The chemical problem at this site was to fit a binder against exposed strand backbone and small side chains set among lysines and glutamates, where burying a charge or a polar group without a partner is costly. The target was a pyridoxamine 5'-phosphate oxidase N-terminal domain-containing protein from Methanocorpusculaceae, and the starting design was a 91-residue minibinder. Every structure and outcome here came from computational models, and none was checked by experiment.

Target sequence: MALLTAELKEQIAKVGVCHLVTASKNGVPNAAPMGAIWVMDNDTIWIANNFMNKTMANIKENPKVSLLVWSRDIGNCFQMKGTAAVESGTADHKKMKELLDAKKPGLPGKELVKITVKEIFTCIPGPDAGKKL

Starting binder sequence: SQIVTAGGLKYELSARKDMWDDEPIYIASVKRLDSDYPNSKYVVLDSEQMANGTYDFDLSTKLNEDAEAKEVTVTVKLEEDGDTLTISFKN

Predicted complex (target, then binder):
Amino acid sequence: MALLTAELKEQIAKVGVCHLVTASKNGVPNAAPMGAIWVMDNDTIWIANNFMNKTMANIKENPKVSLLVWSRDIGNCFQMKGTAAVESGTADHKKMKELLDAKKPGLPGKELVKITVKEIFTCIPGPDAGKKL
Amino acid sequence: SQIVTAGGLKYELSARKDMWDDEPIYIASVKRLDSDYPNSKYVVLDSEQMANGTYDFDLSTKLNEDAEAKEVTVTVKLEEDGDTLTISFKN
């Protein structure tokens, strides 16, 4: 399902840092900022594992994630819910490391986190808060 | 889990079931065992993909950091019988 409109893709790129929310198998939450993030198509987001600890441990036992996009600069707030897959030593992992080096050389890019977006919700305060897009 | 040989390399196969709300999702993985150079892939499949019964893990595998990458496909069979989820090497 193609959920990411051109506007939403542009807003993700403009914020630069999105917050990735994960949870352990037993539901203990974790949230961390992610600056190495790319929208690859209409439902796929790549994130580089540079310094993940609790986040990666959670993903490997619970693939369900949320990604919050918010900034005063974009005038919007939305959250994406989906599943995270992990790759190392694959062709896509190598491609992600090339994107990472082009953006900011010297980062480890230990693994590729590949998010498939399943649902998007608005977080703008008001009568539509929490509505599915 | 199952250990298999594909393209001359050893891999560990694993699968498990989880839920997205009331809908099942399936996590399948392949992990290379016989090298210090890591090579793994985890995928999350929905019920439609699971119904296909097979999945191809297309890997770009190196023997070491300096080696050229070799393309290896690990094709697995995925079967669900009640609460039991089985993953096995198909070829």
């Amino acid at each position: 399902m193609a959920l990411l409109t051109a506007e939403l893709k542009e807003q993700i790129a403009k914020v630069g840092v999105c917050h990735l929310v994960t949870a352990s198998k037993n539901g203990v939450p974790n949230a961390a900022p992610m600056g190495a993030i790319w929208v690859m198509d209409n439902d796929t987001i790549w994130i580089a594992n540079n310094f993940m600890n609790k986040t990666m441990a959670n993903i490997k036992e619970n693939p369900k994630v949320s990604l919050l996009v918010w900034s005063r600069d974009i005038g919007n707030c939305f959250q994406m819910k989906g599943t995270a897959a992990v790759e190392s030593g694959t062709a896509d992992h190598k491609k992600m490391k090339e994107l990472l080096d082009a953006k900011k050389p010297g980062l480890p890019g230990k693994e590729l986190v590949k998010i498939t977006v399943k649902e998007i919700f608005t977080c703008i305060p008001g009568p539509d808060a929490g509505k599915k897009l | 889990s199952q250990i298999v040989t594909a393209g001359g390399l050893k891999y560990e196969l694993s699968a498990r079931k989880d839920m997205w709300d009331d809908e099942p999702i399936y996590i399948a993985s392949v992990k290379r065992l016989d090298s210090d150079y890591p090579n793994s892939k985890y995928v999350v499949l929905d019920s439609e993909q699971m119904a296909n019964g097979t999945y191809d893990f297309d890997l770009s595998t190196k023997l070491n950091e300096d080696a050229e990458a070799k393309e290896v496909t690990v094709t697995v069979k995925l079967e669900e019988d009640g609460d039991t989820l089985t993953i096995s090497f198909k070829n």

In the starting model, the binder's second strand presented Arg16, Asp18, Met19 and Trp20 to the target's Lys60 to Lys64 stretch and the strands beside it. Its fourth strand ran along target residues Val86 to Ser88. Each step made substitutions in the incumbent, the best binder up to that point.

The first step, Asp18Glu + Met19Tyr, scored far below the starting design. Both second-strand residues had engaged the target's Lys64, Asp18 through a salt bridge and Met19 through a backbone hydrogen bond. The variant could not be placed with confidence, so its contacts were unknown. Glutamate kept the charge, but its extra length or the bulk of the tyrosine may have upset the fit.

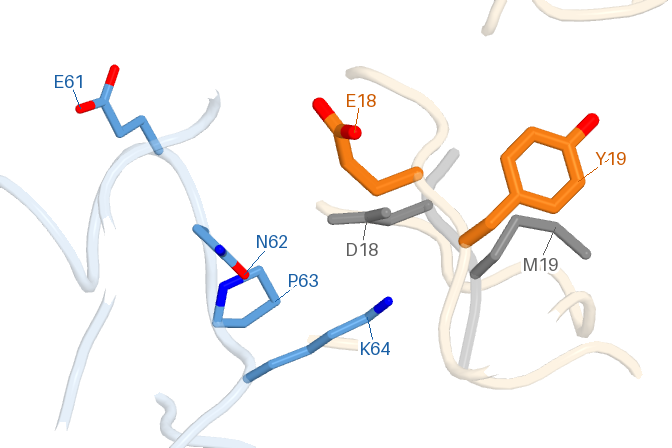
Asp18Glu + Met19Tyr near target Glu61 to Lys64, with old side chains in gray, new ones in orange and target residues in blue. Dashes in these pictures mark polar contacts in a single prediction; only those that persist from model to model count as bonds in the text.

Asp18His + Ile25Leu was also far inferior by the score. Histidine removed the negative charge that had paired with target Lys64, while Ile25, on the binder's third strand, had only grazed target Pro63 and Thr83. No reliable pose emerged. The missing carboxylate was the likelier cause, though the two changes were not separated.

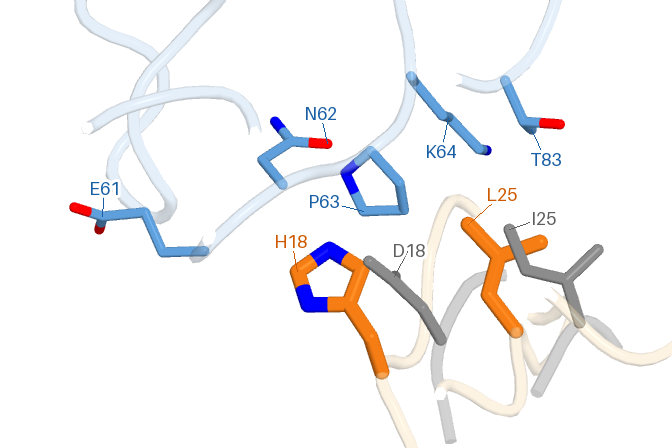
Asp18His + Ile25Leu beside target Glu61 to Lys64 and Thr83.

Asp18Leu + Trp20Met + Leu59Val was predicted to weaken binding greatly, and the model again found no dependable placement. Besides giving up the salt bridge, it replaced the broad indole that had lain across target Lys64, Lys81, Gly82, Thr83 and Lys118 with a narrow, flexible chain. The binder's Leu59, on the fifth strand, had only brushed target Thr90.

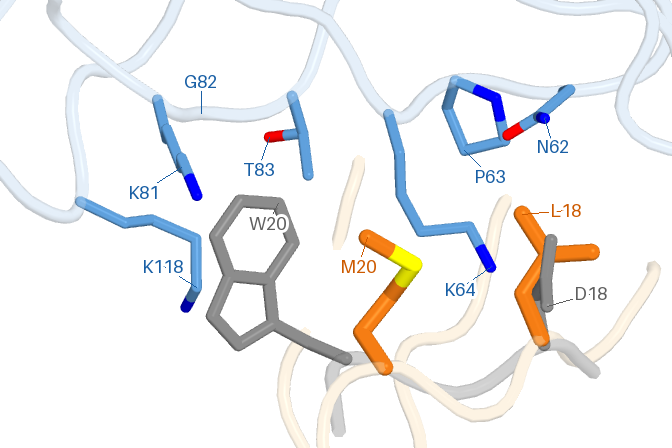
Trp20Met and Asp18Leu, overlaid on the earlier pose, with target residues including Lys64, Lys81, Thr83 and Lys118.

Arg16Lys + Pro38Gly scored far below the starting design, which remained the incumbent. Arg16 had hydrogen-bonded to the backbone of target Lys60 and rested against Glu61, whereas the binder's loop residue Pro38 had hardly reached target Ser88 and Gly89. The new pose was too uncertain to interpret. Lysine lacks arginine's flat array of hydrogen-bond donors and glycine loosens a loop, so either could have contributed.

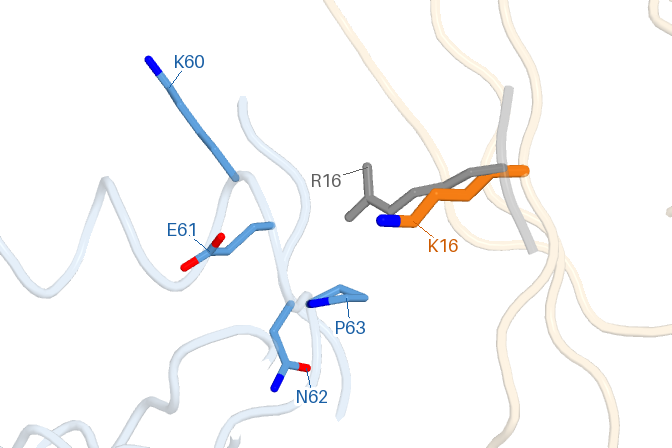
Arg16Lys beside target Lys60, Glu61, Asn62 and Pro63.

Tyr42Met + Leu63Ile scored above the starting design and became the incumbent. On the fourth strand, Met42 kept the tyrosine's backbone hydrogen bond and packing with target Val86 and added contact with Ala85. Nearby, the binder's Val44 now met target Pro63. A flexible, nonpolar chain may have suited these small residues better than a rigid ring, although the accompanying loop change at binder position 63, without steady target contact, could also have helped.

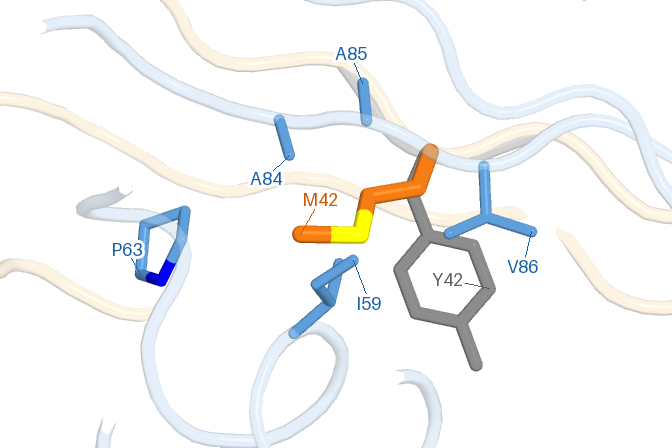
Tyr42Met among target Ile59, Pro63, Ala84, Ala85 and Val86.

Arg32Met + Thr61Ala was superior by the score and was carried forward. These binder positions, on the third and fifth strands, had no consistent contact with the target before or after, so the contacts did not explain the gain.

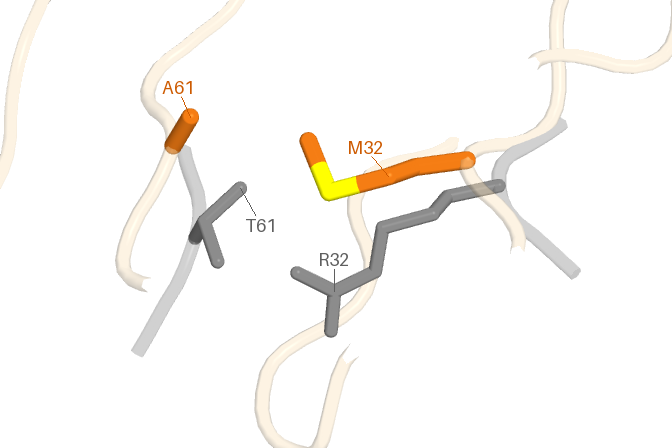
Thr61Ala and Arg32Met, with no target residue near enough to be drawn.

Ala61Val + Ala69Pro + Thr84Ser scored about level with the incumbent and was not kept. The fifth-strand position and both loop positions of the binder stayed out of regular contact with the target, consistent with the neutral result.

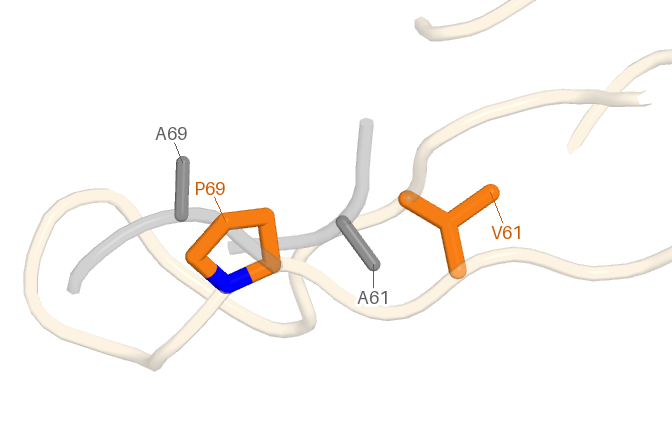
Ala69Pro and Ala61Val, with no target residue within drawing range.

Ile27Val + Pro38Ser + Gln49Glu left predicted binding essentially unchanged, and the incumbent stayed. On the third strand, the shorter Val27 kept only a light touch on target Pro63, where isoleucine had packed. Ser38 formed a backbone hydrogen bond to target Ser88, and Glu49 lay in a loop off the interface. Elsewhere, the binder's Trp20 reached target Glu119, Lys41 reached Thr90, and Ser40 gained a backbone bond to Ser88. These gains may have offset the looser packing.

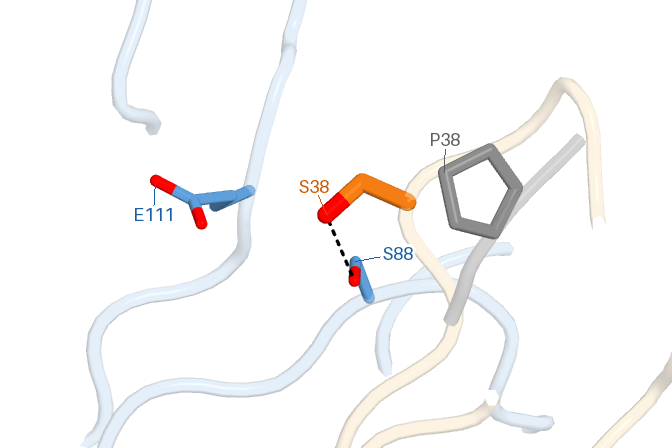
Pro38Ser with target Ser88 and Glu111, the earlier binder overlaid on the new pose.

Ile27Phe + Met42Tyr was far inferior by the score. Phe27 extended from target Pro63 to Glu61, and the restored Tyr42 touched target Lys60 while keeping its contacts with Val86. However, the binder's Arg16 no longer packed against Glu61. The two rings may have crowded this corner, and the reversal at position 42 prevented blaming phenylalanine alone.

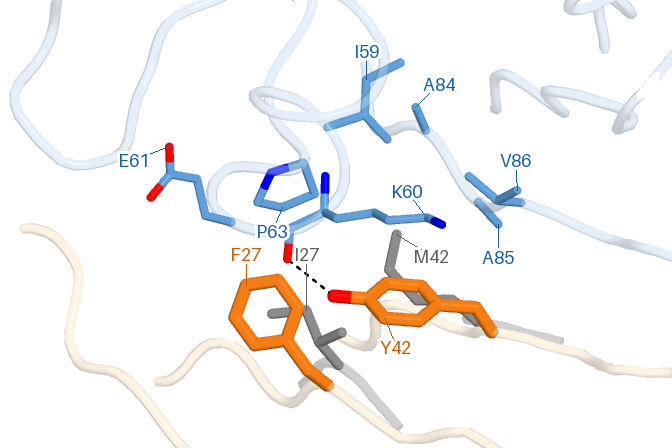
Met42Tyr + Ile27Phe with target residues including Lys60, Glu61, Pro63 and Val86.

Pro38Ser + Thr84Ser was on a par with the incumbent by the score and was set aside. This time Ser38 merely skimmed target Ser88 and Gly89, as proline had, and the binder's loop position 84 remained without a steady partner.

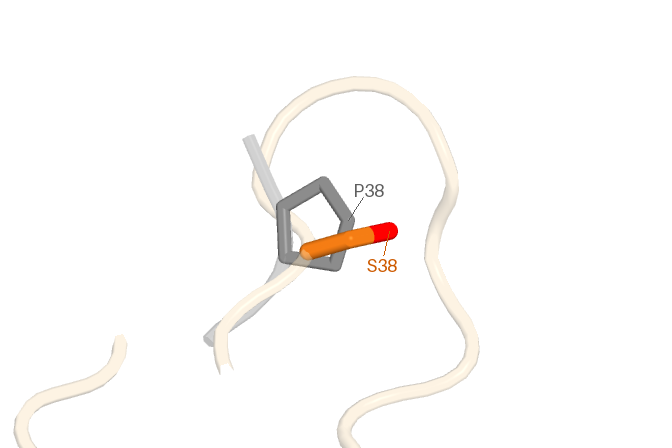
Pro38Ser, with no target residue close enough to appear.

Trp20Ile + Ile25Gln was predicted to weaken binding sharply. Ile20 touched target Asn62 and Lys64 but gave up the tryptophan's coverage of Lys81 to Thr83 and Lys118, while Gln25 settled against Lys64. The binder's Asp18 lost its salt bridge, and Arg16 lost both its packing and its backbone-directed hydrogen bond with target Glu61. A new salt bridge from binder Asp46 to target Lys118 did not make up the difference. The spread of changes suggested that the binder had shifted on the site.

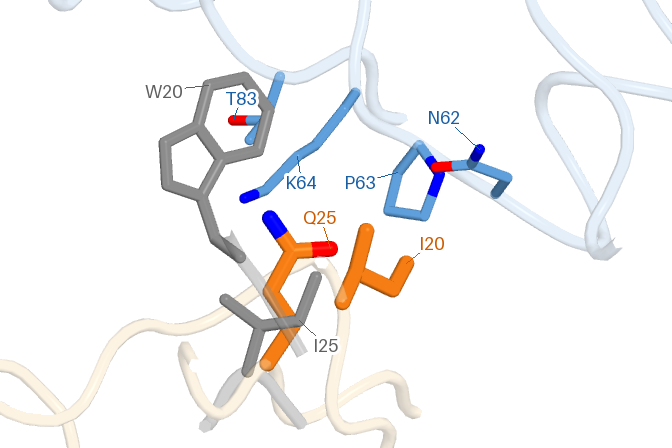
Trp20Ile + Ile25Gln near target Asn62 to Lys64 and Thr83, the earlier binder overlaid on the new pose.

Met19Asp + Lys41Phe scored far below the incumbent. Asp19 kept the backbone bond to target Lys64 and added a salt bridge to it, and Phe41, on the fourth strand, added target Thr90 to the existing contact with Glu87. The one recognizable loss was the hydrogen bond from binder Arg16 to the backbone of target Lys60. Placing a second acid beside Asp18, or removing a positive charge beside Glu87, may have cost more than the new contacts returned.

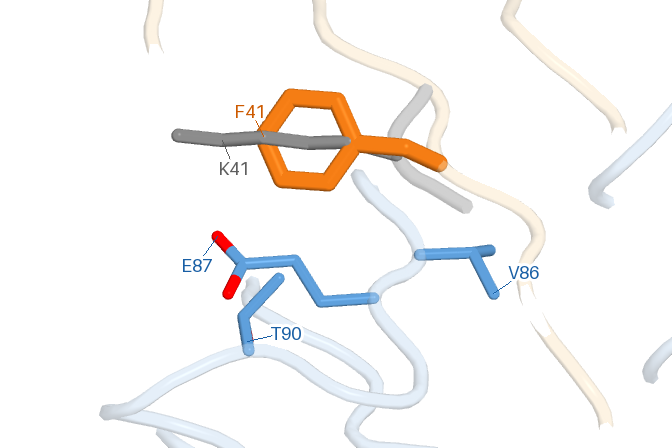
Lys41Phe beside target Val86, Glu87 and Thr90.

Arg16Asn + Trp20Ser + Pro38Asn was greatly inferior by the score and gave no trustworthy pose. Asparagine was probably too short to reproduce Arg16's bonds to the target backbone at Lys60 and Glu61, and serine offered almost none of the tryptophan's surface. The change at the peripheral loop position 38 could not be judged separately.

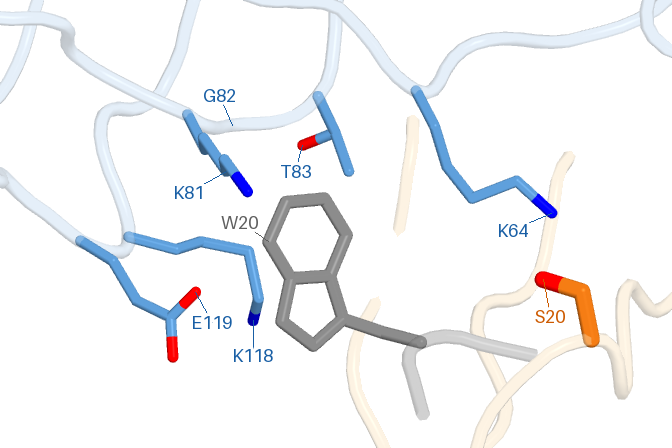
Trp20Ser, overlaid on the earlier pose, with target Lys64, Lys81 to Thr83, Lys118 and Glu119.

Asp18Glu + Ile27Leu + Leu59Ile scored below the incumbent. Glu18 only grazed target Glu61, Pro63 and Lys64, with no salt bridge. Leu27 still lay against Pro63, and the binder's residue 59 lost its faint contact with target Thr90. Packing also disappeared between binder Arg16, Met42 and Val44 and target Glu61, Val86 and Pro63, respectively. Together with the first step, this suggested that length mattered at position 18 as well as charge.

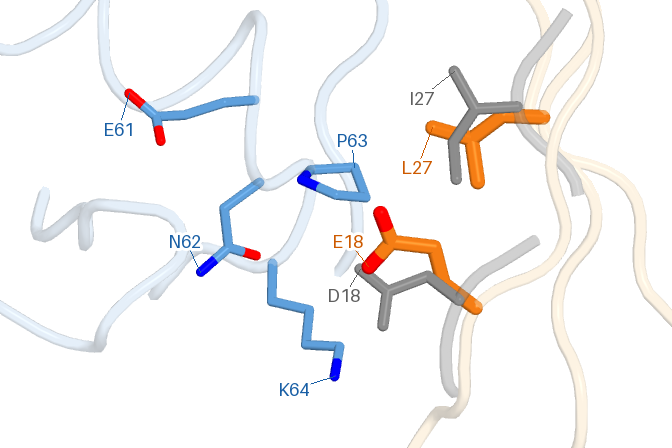
Asp18Glu and Ile27Leu beside target Glu61, Asn62, Pro63 and Lys64.

Asn39Ser + Val43His + Val44Leu, all on the fourth strand, was predicted to weaken binding substantially. Ser39 packed against target Gly89 and bonded to its backbone, where asparagine had by then made only slight contact. Leu44 added target Ala85 to Pro63 and Thr83, and binder Trp20 reached target Glu119, while His43 lost valine's light touch on Ala85. These contacts did not account for so large a drop. Replacing two valines, whose branched side chains favor strands, may have unsettled the binder's edge.

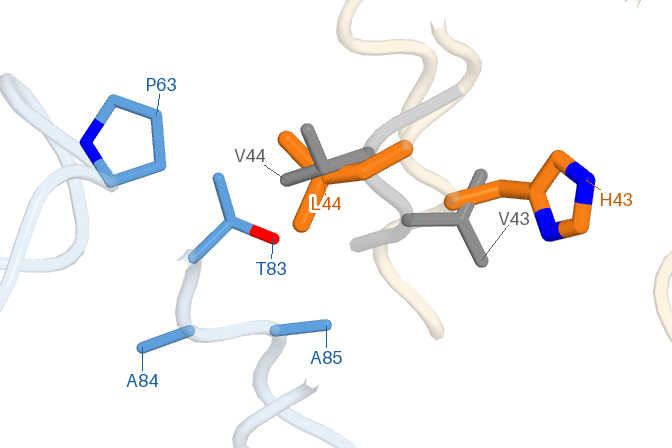
Val44Leu and Val43His near target Pro63, Thr83, Ala84 and Ala85.

Pro38Ser + Gly53Ala + Asp58Ser scored above the incumbent and replaced it. Ser38 made a backbone hydrogen bond to target Ser88, plausibly helped by the amide hydrogen that proline lacks. Ala53, in a loop, and Ser58, on the fifth strand, had no sustained target contact. Pro38Ser had appeared in two neutral steps, once with this same bond, so the gain could not be assigned to it alone.

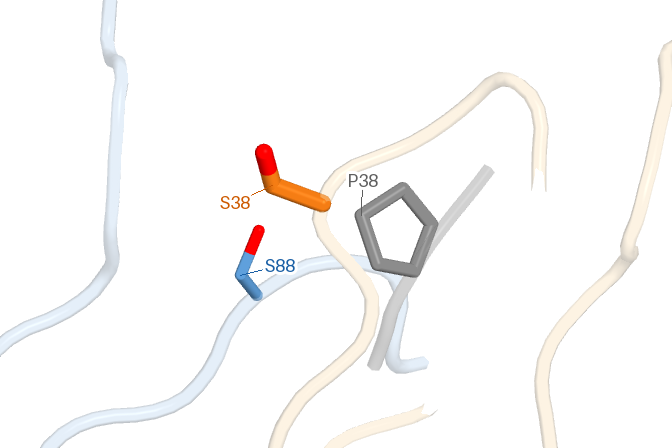
Pro38Ser beside target Ser88, the earlier binder overlaid on the new pose.

Trp20Val + Ile25Ser scored far below the new incumbent, and its placement was unresolved. Valine was much too small to span the indole's patch from target Lys64 to Lys118, and serine removed a hydrophobic side chain that had lightly touched target Pro63, Lys64 and Thr83. As with every replacement of Trp20, another change came with it, so its share of the loss remained an inference.

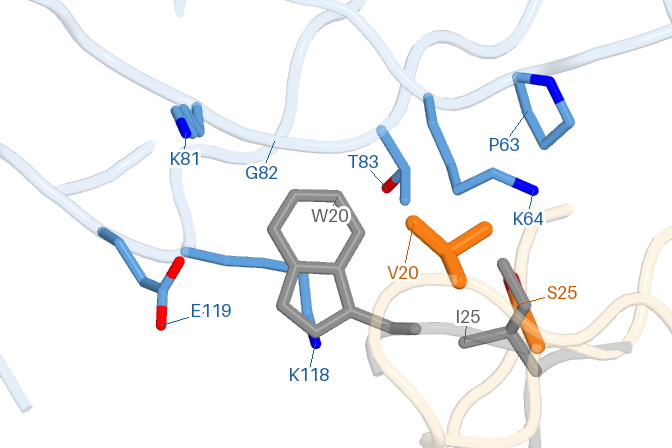
Trp20Val + Ile25Ser, overlaid on the earlier pose, with target residues including Pro63, Lys64, Thr83 and Lys118.

The best design overall carried Arg32Met + Pro38Ser + Tyr42Met + Gly53Ala + Asp58Ser + Thr61Ala + Leu63Ile and scored far above the start. Its interface was modelled with confidence, and the binder's Ala61 now lay against target Gly89.

Final binder sequence: SQIVTAGGLKYELSARKDMWDDEPIYIASVKMLDSDYSNSKMVVLDSEQMANATYDFSLSAKINEDAEAKEVTVTVKLEEDGDTLTISFKN

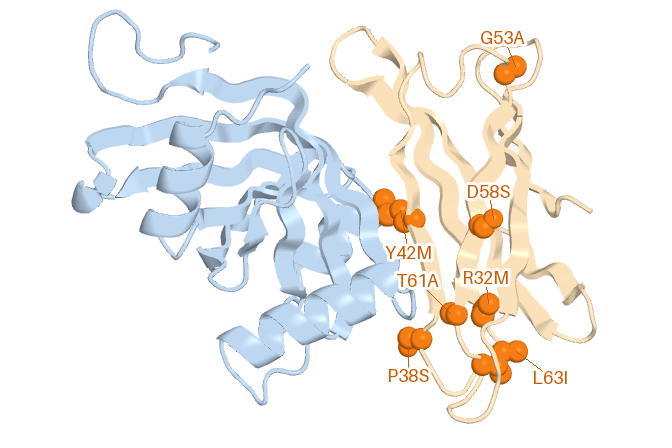
The final complex, with the target in pale blue, the binder in pale orange and the side chains that differ from the start as orange spheres.

The predictions favored a binder that held two neighboring regions of this target. In the first, they favored arginine at binder position 16 to reach the backbone of target Lys60 and Glu61, the short carboxylate of aspartate at 18 for Lys64, and the broad tryptophan ring at 20 to cover Gly82, Thr83 and the surrounding lysines. Every variant that altered one of these scored lower, although none altered it alone. In the second, they favored backbone pairing of binder positions 40 and 42 with target Ser88 and Val86, with methionine at 42 against Ala85 and Val86 and lysine at 41 beside Glu87. Between the regions, modest branched side chains at binder positions 27 and 44 suited target Pro63, while serine was accepted at loop position 38.

The combinations to avoid, by these predictions, were those that shrank Trp20, replaced Arg16, lengthened or neutralized Asp18, put rings at both 27 and 42, or enlarged the valines at 43 and 44. Extra contacts were no guarantee of a better score, especially when Arg16 lost part of its hold on the target.